# Mutations in a minibinder against a SEC-C motif domain protein

The target is a SEC-C motif domain protein from Gammaproteobacteria.

Target sequence: MSSSTELCPCGSKKLFSQCCQPLLNREKTAETPEQLMRSRFTAFSRADAWGYVLKTWHPDNRPAVSEAELAEESRLAKWEKLEIRETKVHGEQGEVTFCAWYRDQTGLHPHIERSQFVRYDGEWVYTTGEFLPYTRAVKTKPNDPCPCGSGKKYKRCCG

Starting binder sequence: HKNKYVYQSAQRLLINAISSGIESVKKLLIDFFKNFSPEDDEKYFEKKAKELVEKLKKLAELNPAGEQVYKELKEAYEKRFKQ

The predicted pose of the binder on its target:
């Protein structure tokens, strides 16, 4: 069981119990596409609540996998940080552009996505996302610290 | 190292496909990783990477959701194995 003093992985700076946990426990529904995105990231980061992840996928886009299969596949990466870059909401549709950082055996990597959300039976759900190149959505200058976490400048590491 | 660059690009695309739920791409990349390593012989790895790119091309022709994945892996392959 998680500690009640744990900060939410979604980066809101709120306690998990006061941020994403009620959504993952299905005690509340997301009020905005951003809130839904944060809650889904939290599930991936905690490697938990895969039923919530699947339920919050629009049925037409939901992967044909079990919770156990998704859990096993998700072991390839540890999701560590979420940065929301842009949100747009127009009526029953929403879009969230974000950078989510994950770690694997080769280091820390960005996953940059423009995700689409719709209201389905009154609730926000994820539909599809477009992968964005790292250089397009998050600009790392040659002399910046490399996002992989090596401690080297970008030009001397991943650049 | 040519194998490392293409391998890491494919690995990132697999992780993206899992998080975004693109099943056809996910299955194709999982199969690639079950059979290959960046430590394999360079000619053998290059051949298999080319085959992967061709499979993604065919997938993208049938399923538009795979087009961006195909483009990114094709670019990684060409940068590492073509001049």
């Amino acid at each position: 069981m998680s500690s009640s003093t744990e900060l939410c992985p979604c980066g809101s700076k709120k306690l998990f119990s006061q941020c994403c946990q009620p959504l993952l426990n299905r005690e509340k529904t997301a009020e905005t596409p951003e809130q839904l995105m944060r809650s889904r990231f939290t599930a991936f980061s905690r490697a938990d609540a895969w039923g919530y992840v699947l339920k919050t996928w629009h049925p037409d886009n939901r992967p044909a996998v079990s919770e156990a299969e998704l859990a096993e596949e998700s072991r390839l990466a540890k999701w560590e940080k979420l940065e929301i870059r842009e949100t747009k909401v127009h009526g029953e549709q929403g879009e969230v552009t974000f950078c989510a950082w994950y770690r694997d055996q080769t280091g820390l990597h960005p996953h940059i996505e423009r995700s689409q959300f719709v209201r389905y039976d009154g609730e926000w759900v994820y539909t599809t996302g477009e992968f964005l190149p790292y250089t397009r959505a998050v600009k790392t200058k040659p002399n910046d610290p490399c996002p992989c976490g090596s401690g080297k400048k970008y030009k001397r590491c991943c650049g | 190292h040519k194998n490392k660059y293409v391998y890491q690009s494919a690995q990132r695309l697999l992780i993206n496909a899992i998080s975004s739920g693109i099943e056809s791409v996910k299955k194709l990349l999982i199969d690639f990783f079950k059979n290959f390593s960046p430590e394999d012989d360079e000619k053998y790895f290059e051949k298999k990477a080319k085959e992967l790119v061709e499979k993604l091309k065919k997938l993208a022709e049938l399923n538009p959701a795979g087009e961006q994945v195909y483009k990114e892996l094709k670019e990684a392959y060409e940068k590492r194995f073509k001049q």

All structures and binding outcomes here are computed, so experiments might show something different.

1. Q: Is there any binding benefit from Q to N at binder position 8? A: None, it is a large predicted liability. In the binder's first helix, Q8 rests against target T106, whereas the N8 design cannot be placed reliably on the target. The shorter side chain may lose its reach, though this small contact hardly explains so large an effect. The starting design remains the current lead.

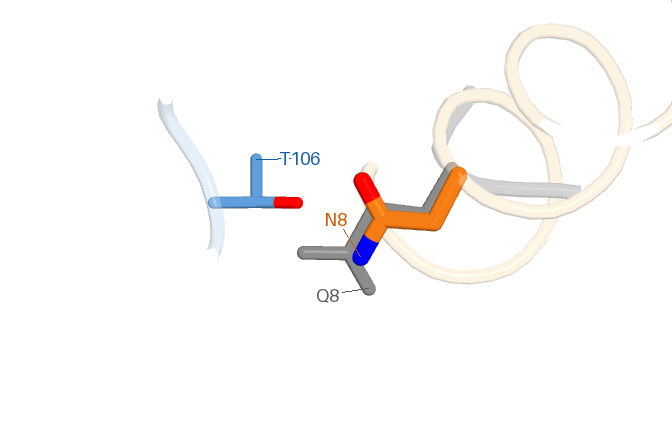
Q to N at position 8, overlaid on the earlier pose near target T106, with the old side chain gray, the new one orange and target residues blue. Only one of the repeated predictions is pictured each time, with dashes for its possible hydrogen bonds; some don't hold up in repeat predictions, and the text doesn't count them.

2. Q: Is the binder worse than the current lead after S to F at position 19? A: No, it is predicted to bind far better. S19, in the first helix, touches only target W79. With the pose shifted, F19 nestles among target M37, F41, F44, W79, F98 and H111. The ring probably fills a hydrophobic, largely aromatic pocket that serine leaves vacant. This design becomes the current lead.

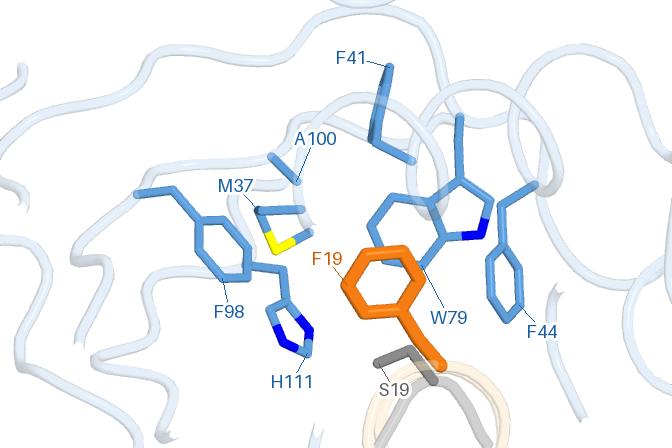
S to F at position 19, among target M37, F41, F44, W79, F98 and H111.

3. Q: Do Q to M at position 11 and R to K at position 12 make the binder stick better? A: No, predicted binding stays roughly where it was. M11 touches target L76, as Q11 does. R12 lies against target Y102 and H109, forms a salt bridge with D104 and hydrogen bonds to T106 and H109, while K12 only grazes target Y102 and P110. The pose shifts, and new packing of binder S20 and I22 against target F131 may compensate. Neither mutation is kept.

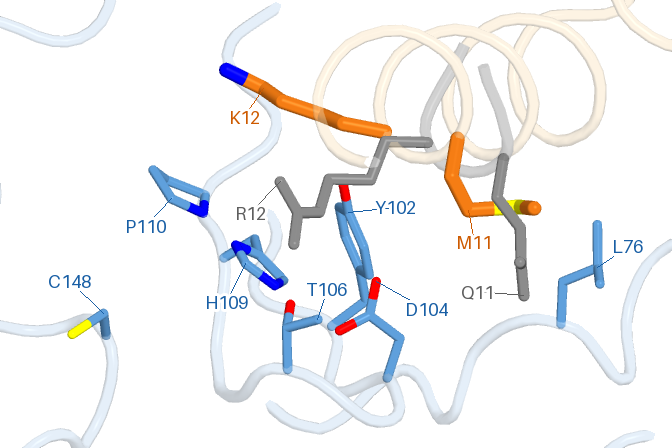
Q to M at position 11 and R to K at position 12, near target L76, Y102, D104, T106 and H109.

4. Q: Does binding benefit from N to R at position 16? A: No benefit and no harm are predicted. Either side chain hydrogen bonds to target H111 and sits against H111 and F131, so arginine seems to do the same job. The current lead keeps N16.

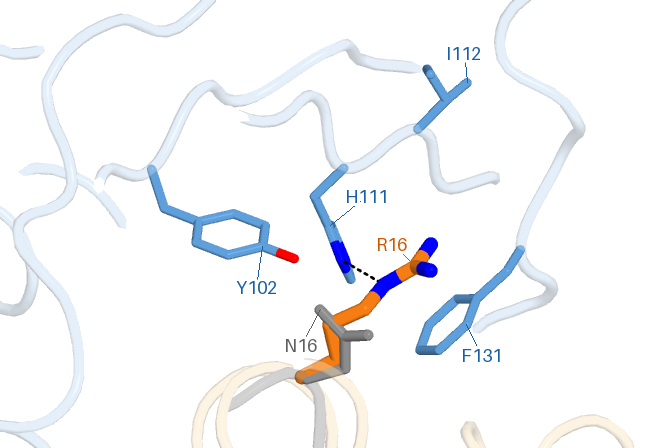
N to R at position 16, beside target H111 and F131.

5. Q: Is binding worse after I to V at position 15? A: No, it is modelled as about the same. Valine retains isoleucine's contacts with target L76, A77, W79 and Y102, suggesting that this nonpolar patch accepts a slightly smaller hydrophobic group. I15 stays.

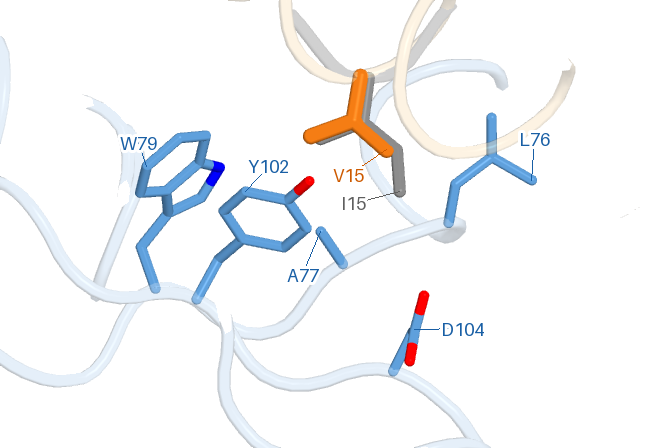
I to V at position 15, against target L76, A77, W79 and Y102.

6. Q: Do I to K at position 15 and E to A at position 23 help the binder stick? A: No, they make predicted binding far worse. In the current lead, I15 covers the nonpolar patch, while E23, in the second helix, hydrogen bonds to target N61 and touches T128. The mutant has no dependable bound structure. Burying lysine's charge is a plausible cause, but the two mutations are not separated. Both are dropped.

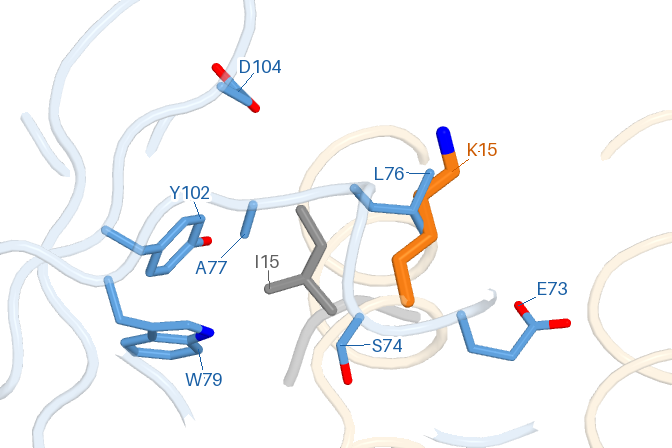
I to K at position 15, overlaid on the earlier pose near target L76, A77, W79 and Y102.

7. Q: Is anything gained from L to V at position 59 with L to I at position 62? A: No, the pair is a predicted liability. Both sit in the binder's third helix. Before and after, residue 59 skims target P63, A64 and V65, and residue 62 rests on target A64. The contacts do not explain the loss, and both leucines stay.

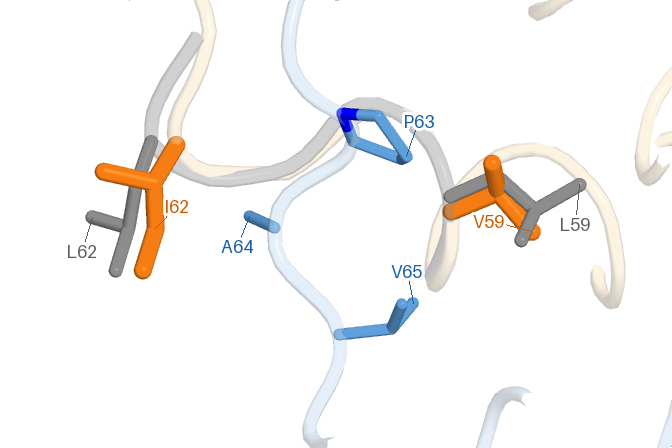
L to V at position 59 and L to I at position 62, near target P63, A64 and V65.

8. Q: Is the binder worse than the current lead after S to M at position 20? A: Yes, it is expected to bind worse. S20, in the first helix, hydrogen bonds to target H111 and E113. Methionine keeps a backbone hydrogen bond to target Y126 but offers only packing against H111, E113, G129, E130 and F131. Binder I15 also loses touch with target W79. This polar spot appears to prefer a small hydroxyl, and S20 is retained.

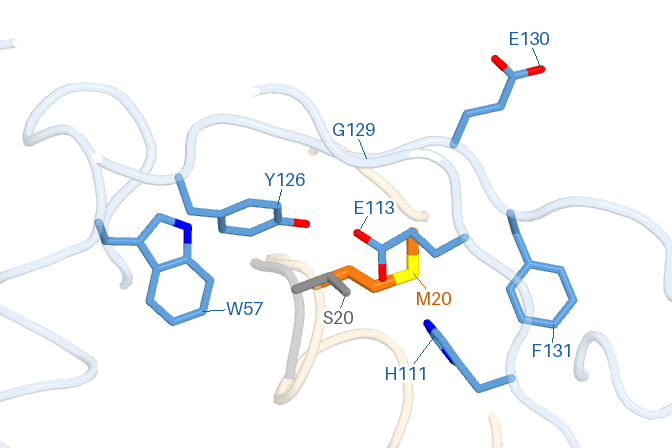
S to M at position 20, among target H111, E113, Y126 and F131.

9. Q: Does R to V at position 12 make the binder hold on better? A: No, computed binding is far worse. Arginine reaches target Y102, D104, T106 and H109, whereas valine leaves the binder's placement uncertain. Lysine gives up most of those contacts without harm in design 3, so their loss is an incomplete explanation. A short, branched, nonpolar residue may suit both the helix and its polar surroundings poorly. R12 stays.

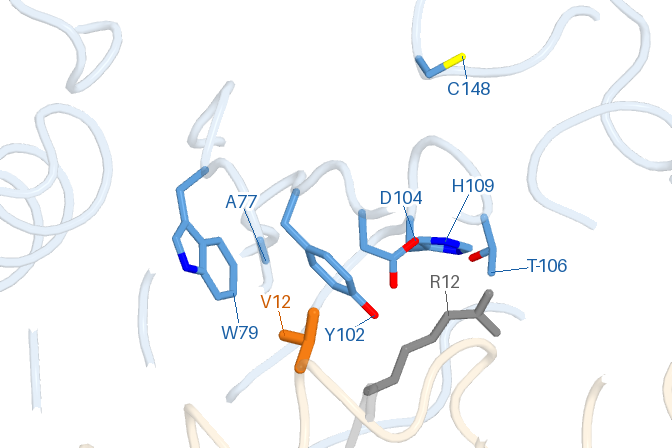
R to V at position 12, near target Y102, D104, T106 and H109.

10. Q: Is there any binding benefit from L to K at position 62? A: Yes, a predicted benefit. Leucine leans on target A64, while lysine only brushes it. Lysine may suit a partly exposed helix position, but the contacts do not account for the gain. This design becomes the current lead.

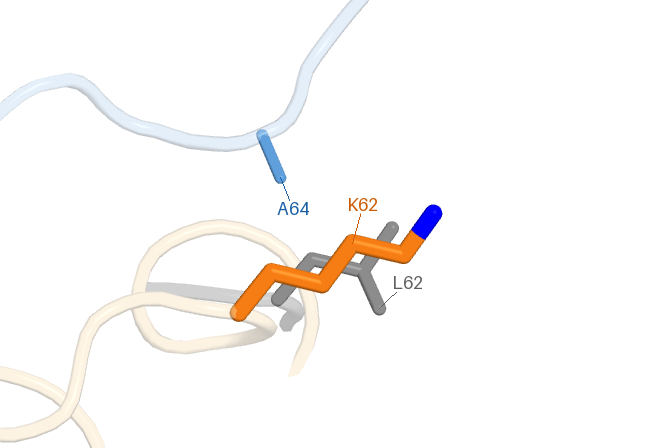
L to K at position 62, beside target A64.

11. Q: Does binding suffer after Q to F at position 8 and N to R at position 16? A: No, it is predicted to be about the same. F8 touches target Q105 as well as T106. R16 keeps asparagine's contacts and adds target Y102, while binder R12 loses its hydrogen bond to target H109. Gains and losses may cancel, and the current lead is unchanged.

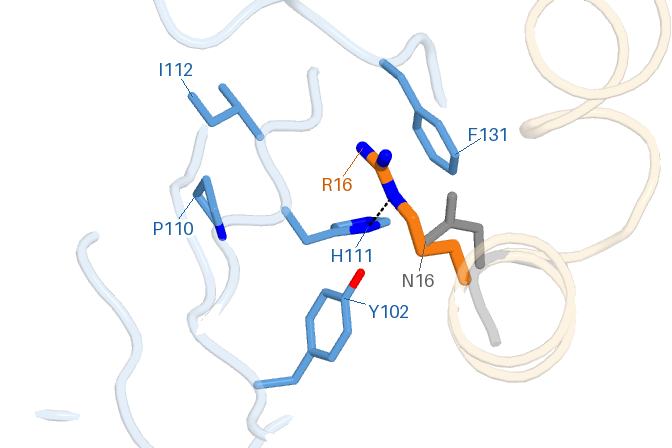
N to R at position 16, near target Y102, H111 and F131.

12. Q: Do H to M at position 1 and Q to F at position 8 make the binder stick better? A: Yes, they improve predicted binding. Neither residue at the binder's N-terminus makes lasting target contact, while F8 again adds target Q105 to T106. The pose shifts: binder R12 and N16 gain hydrogen bonds to target Y102, the former through backbone, and binder E23 leaves target N61 and T128. F8 is never tested alone, so the credit belongs to the pair. Both enter the current lead.

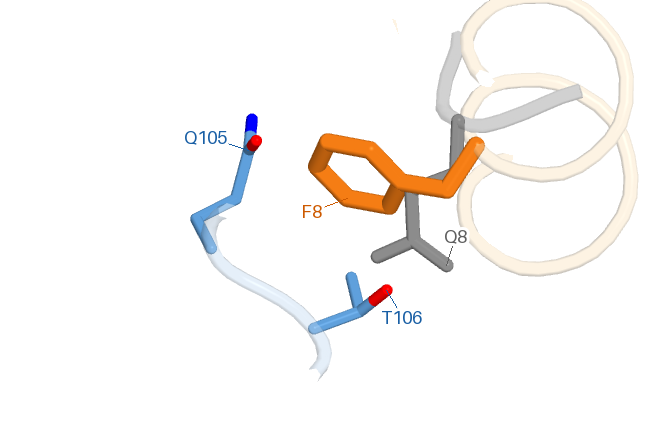
Q to F at position 8, beside target Q105 and T106.

13. Q: Does binding benefit from A to T at position 17? A: No, it is a large predicted liability. A17, in the first helix, only grazes target F131, and threonine makes no stable target contact. Yet the binder moves, and its F8 loses target Q105 and T106. The branched side chain may disturb the helix or its packing within the binder. A17 stays.

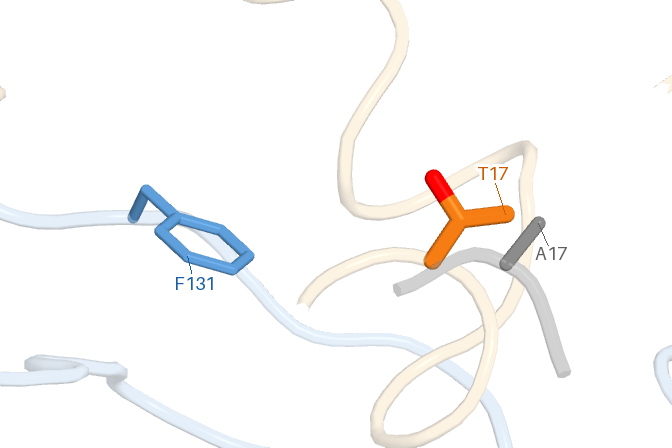
A to T at position 17, near target F131.

14. Q: Is the binder worse after Q to I at position 68? A: No, modelled binding is about the same. From the fourth helix, Q68 lies along target F131, L132 and P133. Isoleucine loses only the L132 contact, which seems dispensable. The mutation is not kept.

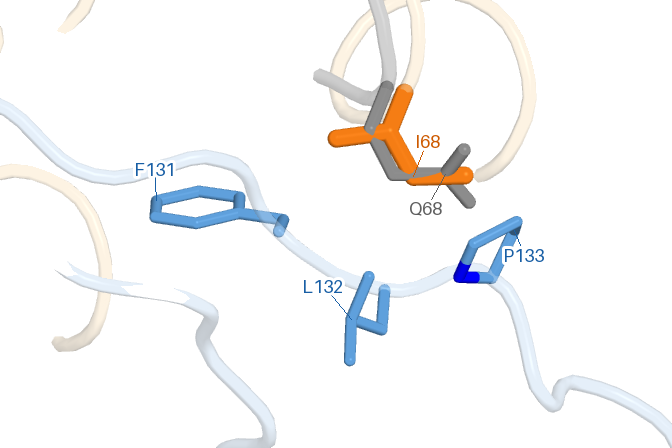
Q to I at position 68, beside target F131, L132 and P133.

15. Q: Does R to H at position 12 tighten binding? A: No, predicted binding stays roughly level. Histidine preserves the backbone hydrogen bond to target Y102, the bond to T106 and the packing against H109. It adds hydrogen bonds to target D104 and H109 but no longer leans on Y102, which also loses its bond with binder N16. The trade appears even, and R12 remains.

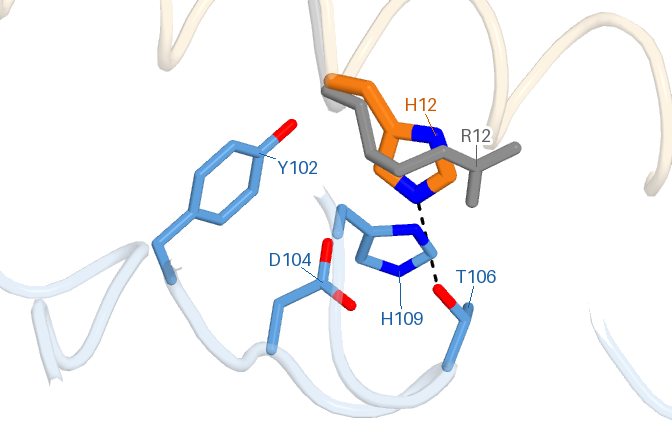
R to H at position 12, among target Y102, D104, T106 and H109.

16. Q: Is there any benefit from F to E at position 8 with I to V at position 18? A: None, together they are a predicted liability. E8 keeps target T106 but loses Q105, while V18 touches target E73 as I18 does. The pose shifts, and binder R12 and N16 lose their hydrogen bonds to target Y102. These losses may explain the decline, but neither mutation can be singled out. Both are dropped.

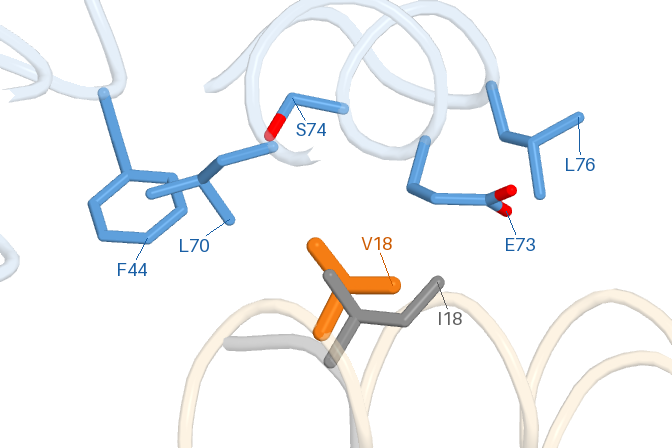
I to V at position 18, near target L70, E73 and L76.

Design 12 is the best overall and is predicted to bind far better than the start. It carries M1, F8, F19 and K62.

Final binder sequence: MKNKYVYFSAQRLLINAIFSGIESVKKLLIDFFKNFSPEDDEKYFEKKAKELVEKLKKLAEKNPAGEQVYKELKEAYEKRFKQ

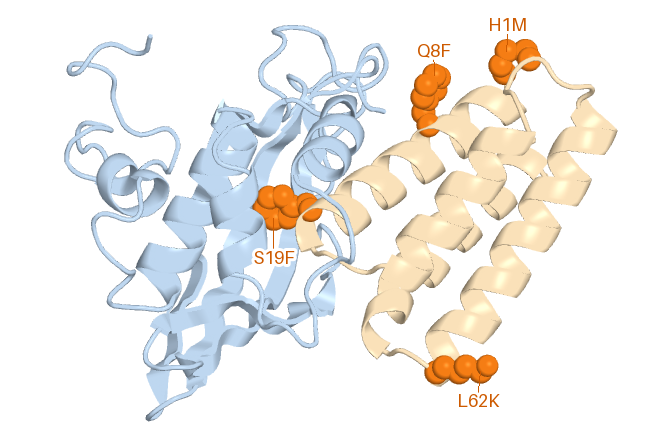
The final complex, with the target pale blue, the binder pale orange and side chains that differ from the start as orange spheres.

The predictions favor an interface carried by the binder's first helix. Its clearest need is a large hydrophobic ring at position 19, in the pocket around target F41, W79 and F98. Nearby, they favor isoleucine or valine at 15 for the nonpolar patch, serine at 20 for target H111 and E113, and alanine at 17. Polar side chains suit binder positions 12 (arginine or histidine) and 16 (asparagine or arginine). Binder F8 is favored in combination with M1, and K62 helps for reasons the contacts leave open.

The predictions argue against asparagine at binder position 8, valine at 12, threonine at 17 and methionine at 20. Binder K15 with A23, V59 with I62, and E8 with V18 are also disfavored, though each is tested only as a pair.